Q: The target is a putative bacterial HTH-type transcriptional regulator: MPKPPASPEAVEAVRERILAEALFIINQDGYADLSMRRLARRLGFTARTIYNYYSNKDEIYLMALIKGFQALAEEFEAAYMSSDNPVEKMRAVARAYVRWGIENRHYYNIMFSMDTPKYADYKGTPMEETADRQNRTALRLARIGTDILKEVAAYNGAIAPEEITFRLLHIWSTLHGVVSLCISRVTLEVGDLREAMDRIVEEVLRPLTKKPPYS

The starting binder is: HRVEGLDVDDPEELTKFLFDVLKVIHKEQAAGLDLNELLNLVEDAALLALFFGSPPSDEEIRKMFDIIRKYG

The predicted pose of the binder on its target:
Amino acid sequence: MPKPPASPEAVEAVRERILAEALFIINQDGYADLSMRRLARRLGFTARTIYNYYSNKDEIYLMALIKGFQALAEEFEAAYMSSDNPVEKMRAVARAYVRWGIENRHYYNIMFSMDTPKYADYKGTPMEETADRQNRTALRLARIGTDILKEVAAYNGAIAPEEITFRLLHIWSTLHGVVSLCISRVTLEVGDLREAMDRIVEEVLRPLTKKPPYS
Amino acid sequence: HRVEGLDVDDPEELTKFLFDVLKVIHKEQAAGLDLNELLNLVEDAALLALFFGSPPSDEEIRKMFDIIRKYG
């Protein structure tokens, strides 16, 4: 008698184990060293078993990106809803970005730091649709940030509308620097580093706290 | 490769171009023209290019040159 099909929950659990192991390999040894055979060996699977869940290593990588961006987008959405004040929304988003990045360093590295394949590398391939899905998921993050800065501009005039995209780039670059310093081997005393990074985050947000001109 | 003279593979040239397009749209919006749909399209393209390394398609770049020709 054939075995019953695995439950959706059991299938997803195996897919998550494969993704986690792929993340480890990419972070430790780079994207080029990821292979279906190496994944199988490390998980105690046959390569055929891996192929039951994913078509190739590129699909595994793109699905890991999608899951990382989805998880971070959920953090941003929660931060967005935590206040009605758009300056406080941006502070909450900035704190969520830094906390999530430090707590999820293997995802953060493939999402923002490592020289890994980009959408252009998948154009015209069977993975193009999956890469486009990854791009749309990533866009959710940047759109949340852009929309908050539009709210700040309307709230207190601290940002001219034409400056919004540049301001987001400035904030993101600073937060990326904070996360990168926290998760890299370049370290300070734990207490000193945390306090210094908190100050850096507050300084990049300070231009958003313009007083209204009618006081 | 190049689209209408723009080297799409040059990050500095592409970045300047995207900000120039946004600047043109914002100038016309400040003058009272409703370009919100176009602004959102160019913002999304710029966000993908600048934050995630996904440059706009050749068609999107051609549309952006049309914006510059029409409003710039």

A: Every structure here, and every gain, loss or tie, is a computational estimate, not a measurement.

Q: Is binding gained or reduced with L22A+L50N+F52Q?

A: Greatly reduced, by prediction, with no reliable pose. In the starting binder, L22 in helix 1 rests on target T165, L50 in helix 2 grazes it, and F52 lies against target F69 and A138. Smaller or polar side chains probably weaken this hydrophobic packing.

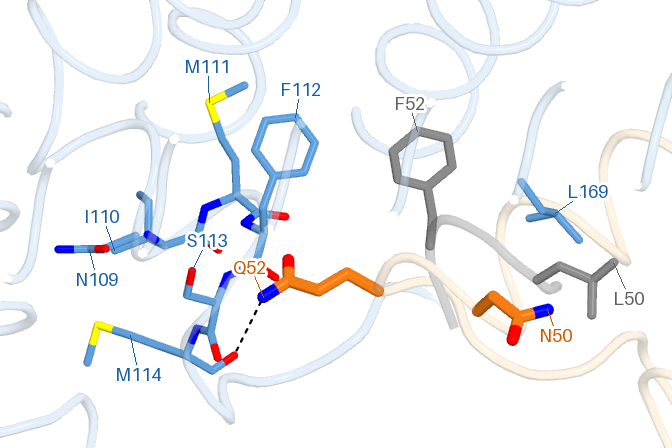
F52Q and L50N near target N109 to M114 and L169, with old side chains gray, new ones orange and target residues blue. Throughout, dashed lines are the polar contacts of just the one model drawn; the text counts only contacts that most of the models share.

Q: Which way does F19D+L48E shift affinity?

A: Sharply downward, in the model, leaving no credible pose. F19 in helix 1 covers target T165 and F166, while L48 in helix 2 meets target N135 and L139. Burying carboxylates there is probably costly.

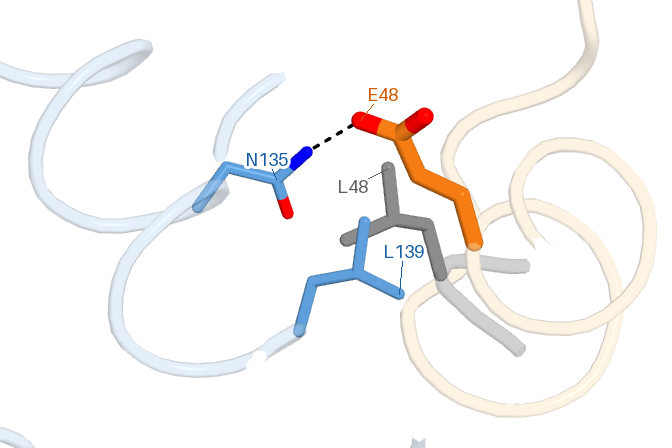
L48E beside target N135 and L139.

Q: Would N40S+L48M+F51E bind any differently from the current lead?

A: Yes, far more weakly, predictions say, without a settled pose. In helix 2, N40 only brushes target R143 and K150, and methionine keeps position 48 hydrophobic. The likeliest culprit is the charge replacing F51, which sits against target L168, L169 and W172, though this step cannot isolate it.

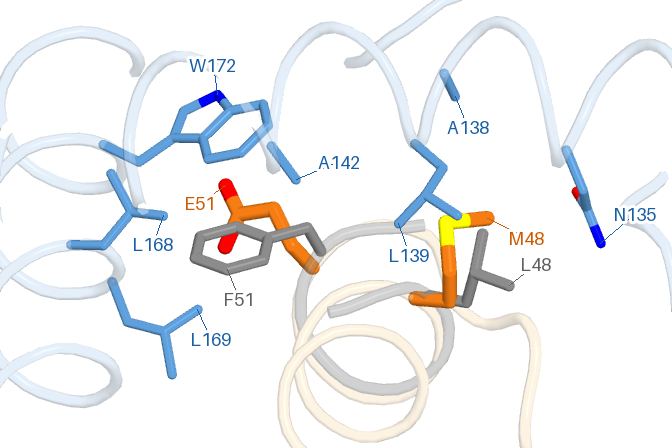
F51E and L48M with target N135, L139, L168, L169 and W172.

Q: Is H1R+D44N+S54A predicted to improve on the current lead?

A: No, it is roughly equal. Neither residue at the binder's N-terminus holds the target. In helix 2, N44 still touches target L139, trading aspartate's salt bridge to target R143 for a hydrogen bond. In the following loop, A54 gives up serine's hydrogen bond to target N135 but meets target Y119. These exchanges may balance out.

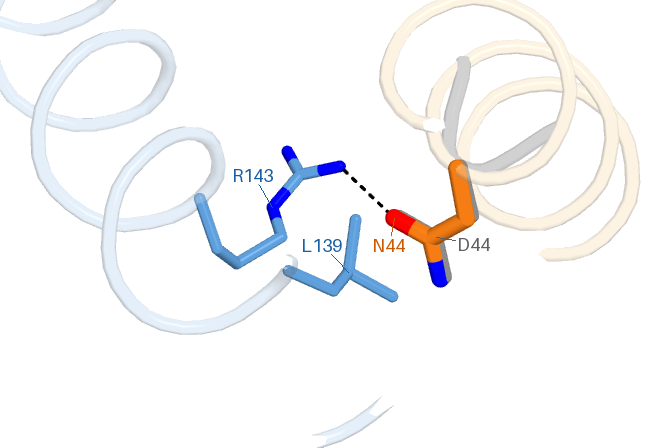
D44N beside target L139 and R143.

Q: Does F19M+N40H+D44N disrupt association with the target?

A: No, predicted association is essentially unaffected. Methionine keeps phenylalanine's contacts with target T165 and F166. H40 leans on target R143 and hydrogen-bonds to it, perhaps offsetting the salt bridge lost with D44N. The starting design remains the current lead.

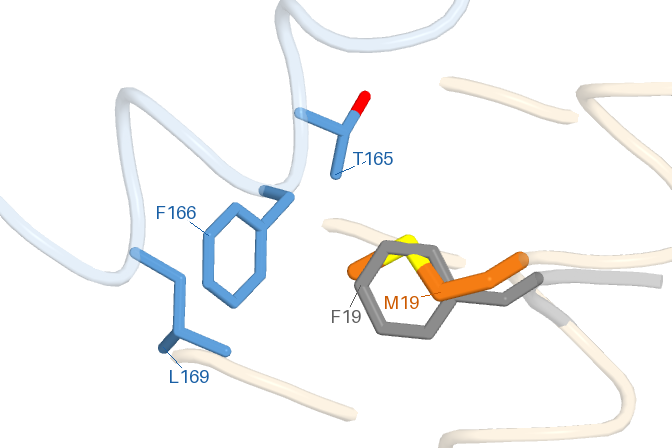
F19M with target T165, F166 and L169.

Q: Would E43G+D44W+S54T bind better or worse?

A: Far worse, computationally, with no dependable pose. E43 in helix 2 forms salt bridges with target R143 and K150, so losing it alongside D44 leaves that basic patch without its acidic partners. Glycine may also loosen the helix.

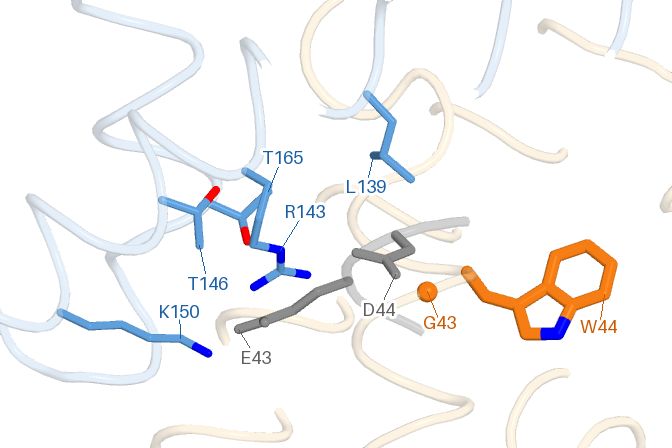
D44W and E43G laid onto the earlier pose, near target L139, R143 and K150.

Q: Is binding gained or reduced with K27R+N40H+L41A?

A: Gained, by prediction, and this becomes the current lead. H40 rests against target R143 and makes a backbone hydrogen bond with it, where asparagine hardly reached. Positions 27 in helix 1 and 41 in helix 2 make no lasting target contact, before or after. Histidine may help, but it also appeared in a tie, so the credit stays shared.

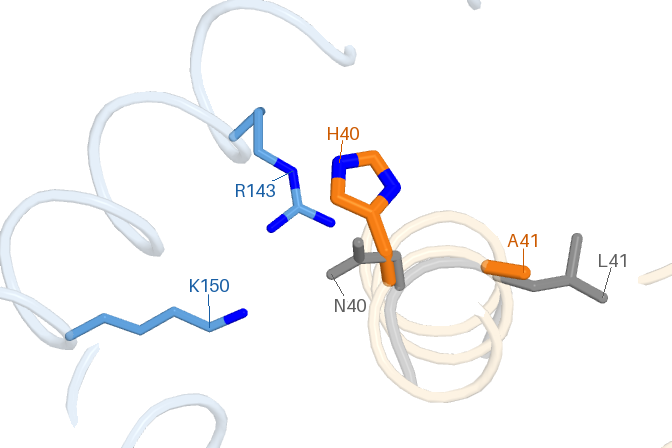
N40H and L41A near target R143 and K150.

Q: In which direction does F19M+D44N+S54A move affinity?

A: Downward, in the model. M19 keeps target T165 but loses F166, N44 trades the R143 salt bridge for a hydrogen bond, and A54 touches Y119 instead of bonding to N135. The binder's H40 also loses its backbone hydrogen bond. Each replacement appeared in an earlier tie, so small losses may add up, or the new background may matter.

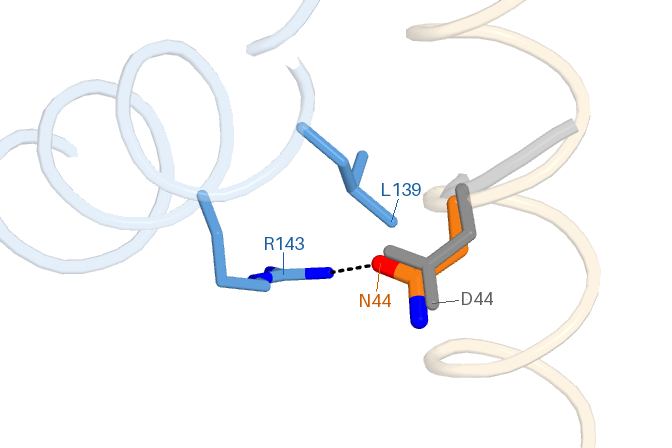
D44N with target L139 and R143.

Q: Would L35D+I61L change how the binder holds the target?

A: Yes, it is expected to bind more strongly, and becomes the current lead. Neither loop position 35 nor position 61 in helix 3 steadily touches the target, before or after. Helix 1's contacts shift, however: K23 and R27 gain target E162, and H26 gains I164. Meanwhile, H26 loses E162 and its hydrogen bond to P161's backbone, and F19 loses F166. The effect may be indirect; the contacts alone do not explain it.

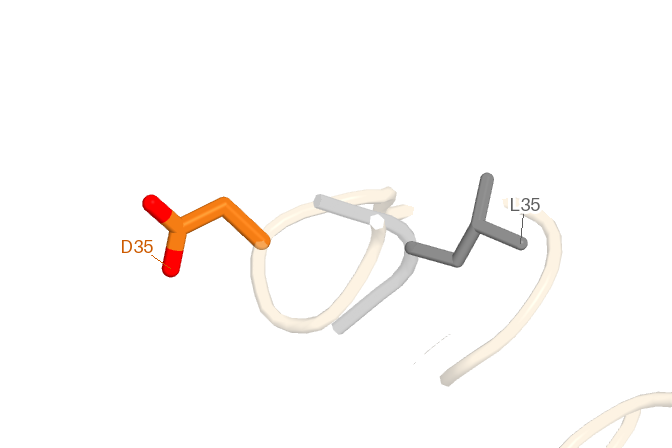
L35D, with the old binder laid onto the new pose and no target residue close enough to draw.

Q: Is E43Q+S54A a predicted improvement?

A: No, a setback. Q43 hydrogen-bonds to target K150 but forfeits the salt bridges to it and R143. A54 keeps the Y119 contact that serine now makes, yet cannot bond to N135. A new hydrogen bond from binder H26 to target T165 apparently fails to compensate.

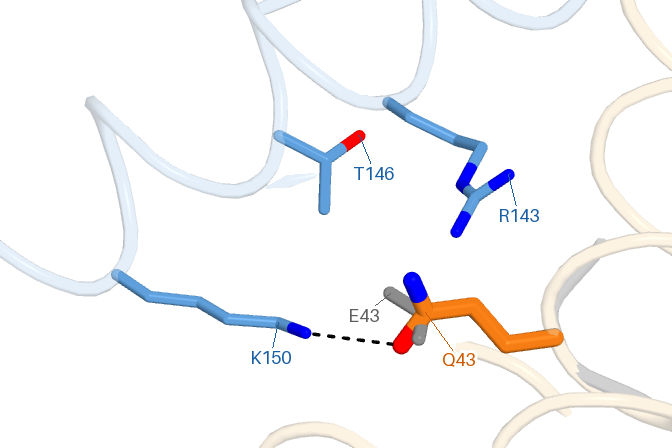
E43Q with target R143, T146 and K150.

Q: Does L50Q+S54T disrupt association?

A: Yes, severely, in the prediction, and no trustworthy pose emerges. L50 only skims target T165, but may support the binder's own packing. Threonine keeps a hydroxyl at 54, though its branch could crowd target Y119 or N135. Either could be responsible.

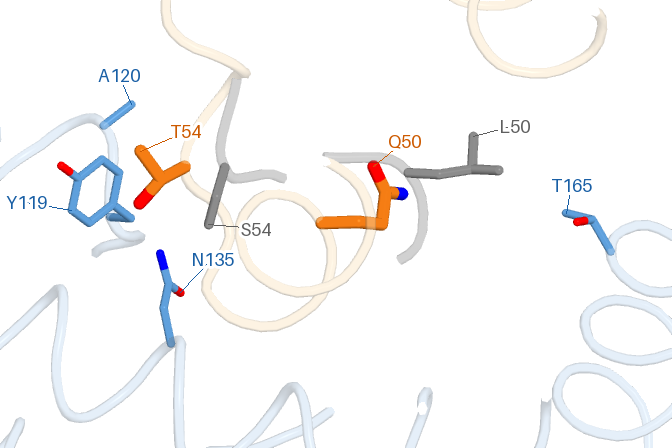
L50Q and S54T laid onto the earlier pose, near target Y119, N135 and T165.

Q: Would D44W+F51I bind better or worse than the current lead?

A: Much worse, by calculation, with no convincing pose. Tryptophan removes the salt bridge to target R143 and adds bulk beside L139. Isoleucine stays hydrophobic, but probably cannot span target T165, L168, L169 and W172 as F51's ring does.

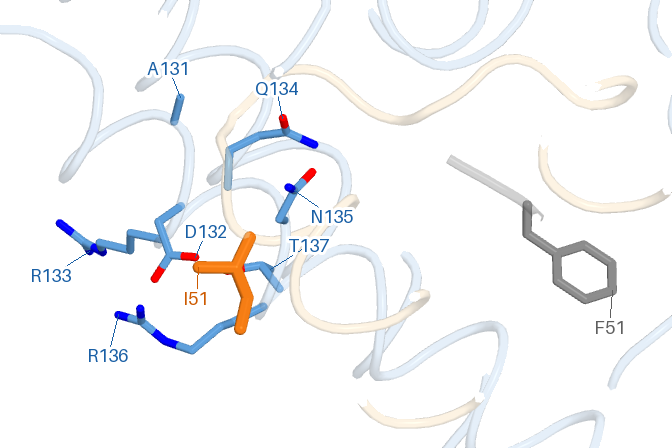
F51I laid onto the earlier pose, with target A131 to T137.

Q: Does E43I+F51H gain or lose binding?

A: It loses heavily, by prediction, although a pose survives. I43 lets go of target R143 and K150. H51 still meets target L168, L169 and W172, swapping T165 for A142, but its polar ring probably suits them less. Elsewhere, binder F19 regains F166 and H26 bonds to T165, while S54 leaves Y119.

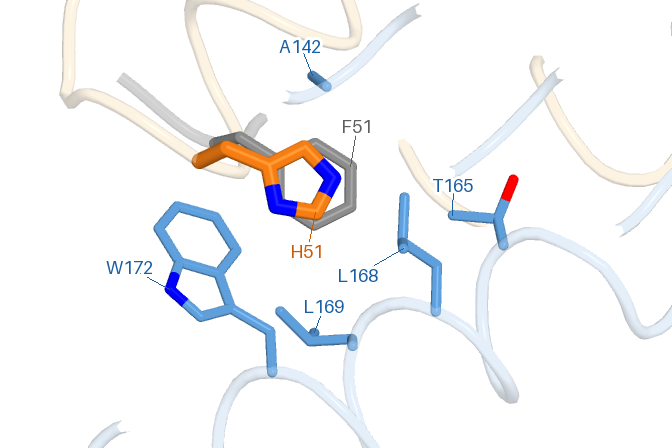
F51H among target A142, T165, L168, L169 and W172.

Q: Which way does A30I+L48I+F51Y push affinity?

A: Steeply downward, in the model, with no reliable pose. A30 in helix 1 sits against target P161, where isoleucine may not fit. I48 branches closer to the backbone beside target L139, and Y51 brings a hydroxyl to a hydrophobic patch. Shape may matter as much as greasiness.

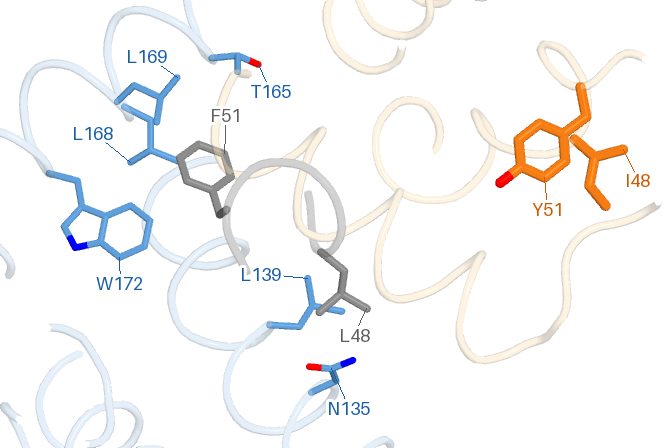
F51Y and L48I laid onto the earlier pose, near target N135, L139, L168, L169 and W172.

Q: Would E43K+D44S bind any differently?

A: Yes, far more weakly, predictions suggest, without a settled pose. Both acidic partners of target R143 disappear, and the new lysine probably repels R143 and K150.

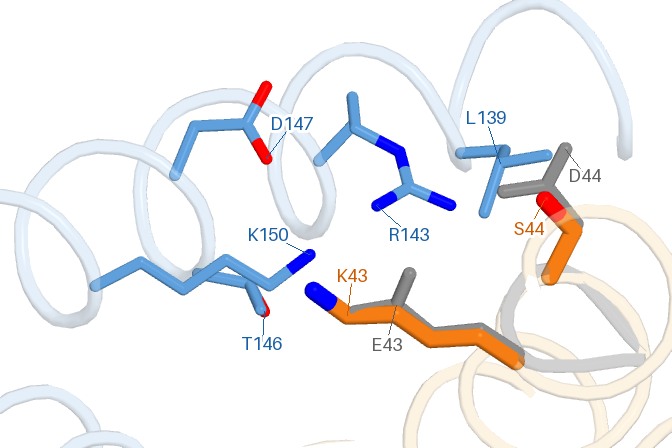
D44S and E43K laid onto the earlier pose, near target L139, R143 and K150.

Q: Is K23R+E43L predicted to beat the current lead?

A: No, it falls behind. In helix 1, R23 touches target E162 just as lysine does. L43 still rests on target R143 but cannot form salt bridges. That loss probably outweighs binder L47's new contact with R143 and H26's hydrogen bond to T165.

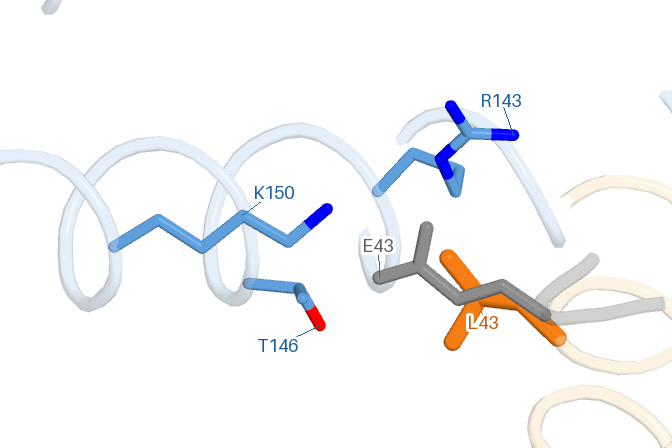
E43L with target R143, T146 and K150.

Q: Does R27D+D44Y+F52Y disrupt association?

A: Yes, badly, in the model, leaving no credible pose. D27 puts a negative charge near target E162, Y44 removes a salt bridge to R143, and Y52 adds a hydroxyl by F69 and A138. All could contribute.

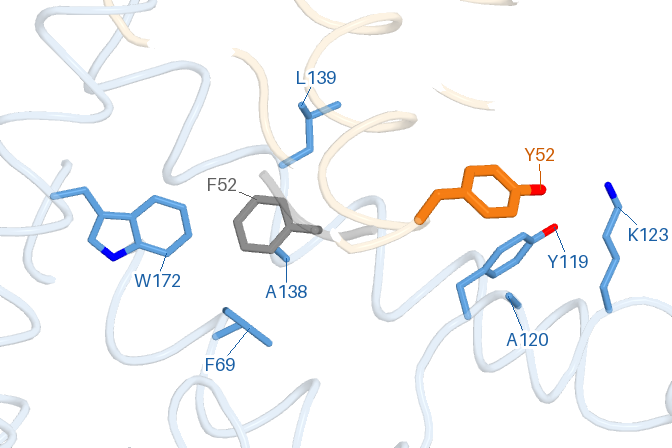
F52Y laid onto the earlier pose, near target F69, Y119, A138 and W172.

Q: Which design is best overall?

A: The one carrying K27R+N40H+L41A and L35D+I61L, predicted to bind far better than the start, with a confidently modelled interface: HRVEGLDVDDPEELTKFLFDVLKVIHREQAAGLDDNELLHAVEDAALLALFFGSPPSDEELRKMFDIIRKYG

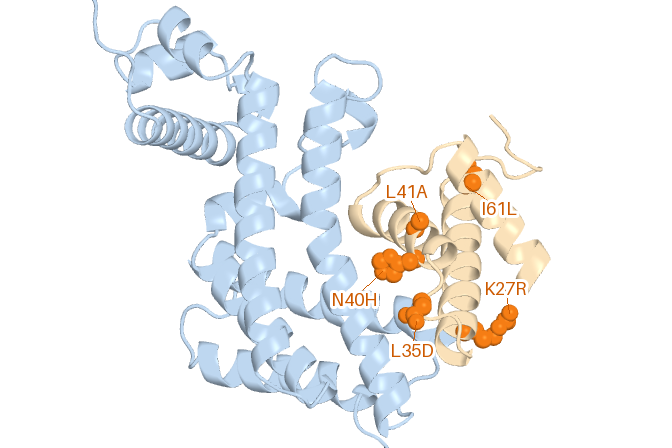
The final complex, with the target pale blue, the binder pale orange and side chains that differ from the start as orange spheres.

Q: What does this target want from a binder?

A: The predictions favor a hydrophobic helix 2 face: F51 against target T165, L168, L169 and W172, F52 against F69 and A138, and L47 and L48 against L139. Beside it, they favor acids: E43 for target R143 and K150, and D44 for R143, though asparagine at 44 is sometimes tolerated. A small serine at 54 reaches target N135 and Y119.

On helix 1, they favor hydrophobic F19 and L22 on target T165, H26 and a small A30 at P161, basic K23 and R27 by E162, and Q29 hydrogen-bonding to K150.

They disfavor losing the acid at 43, aromatics at 44, polar residues at 50, charges in the hydrophobic face, and even similar substitutes for F51 or F52. These replacements all come in combinations, so individual blame remains an inference. Both predicted gains leave the central contact residues intact and change positions at the rim or away from the target.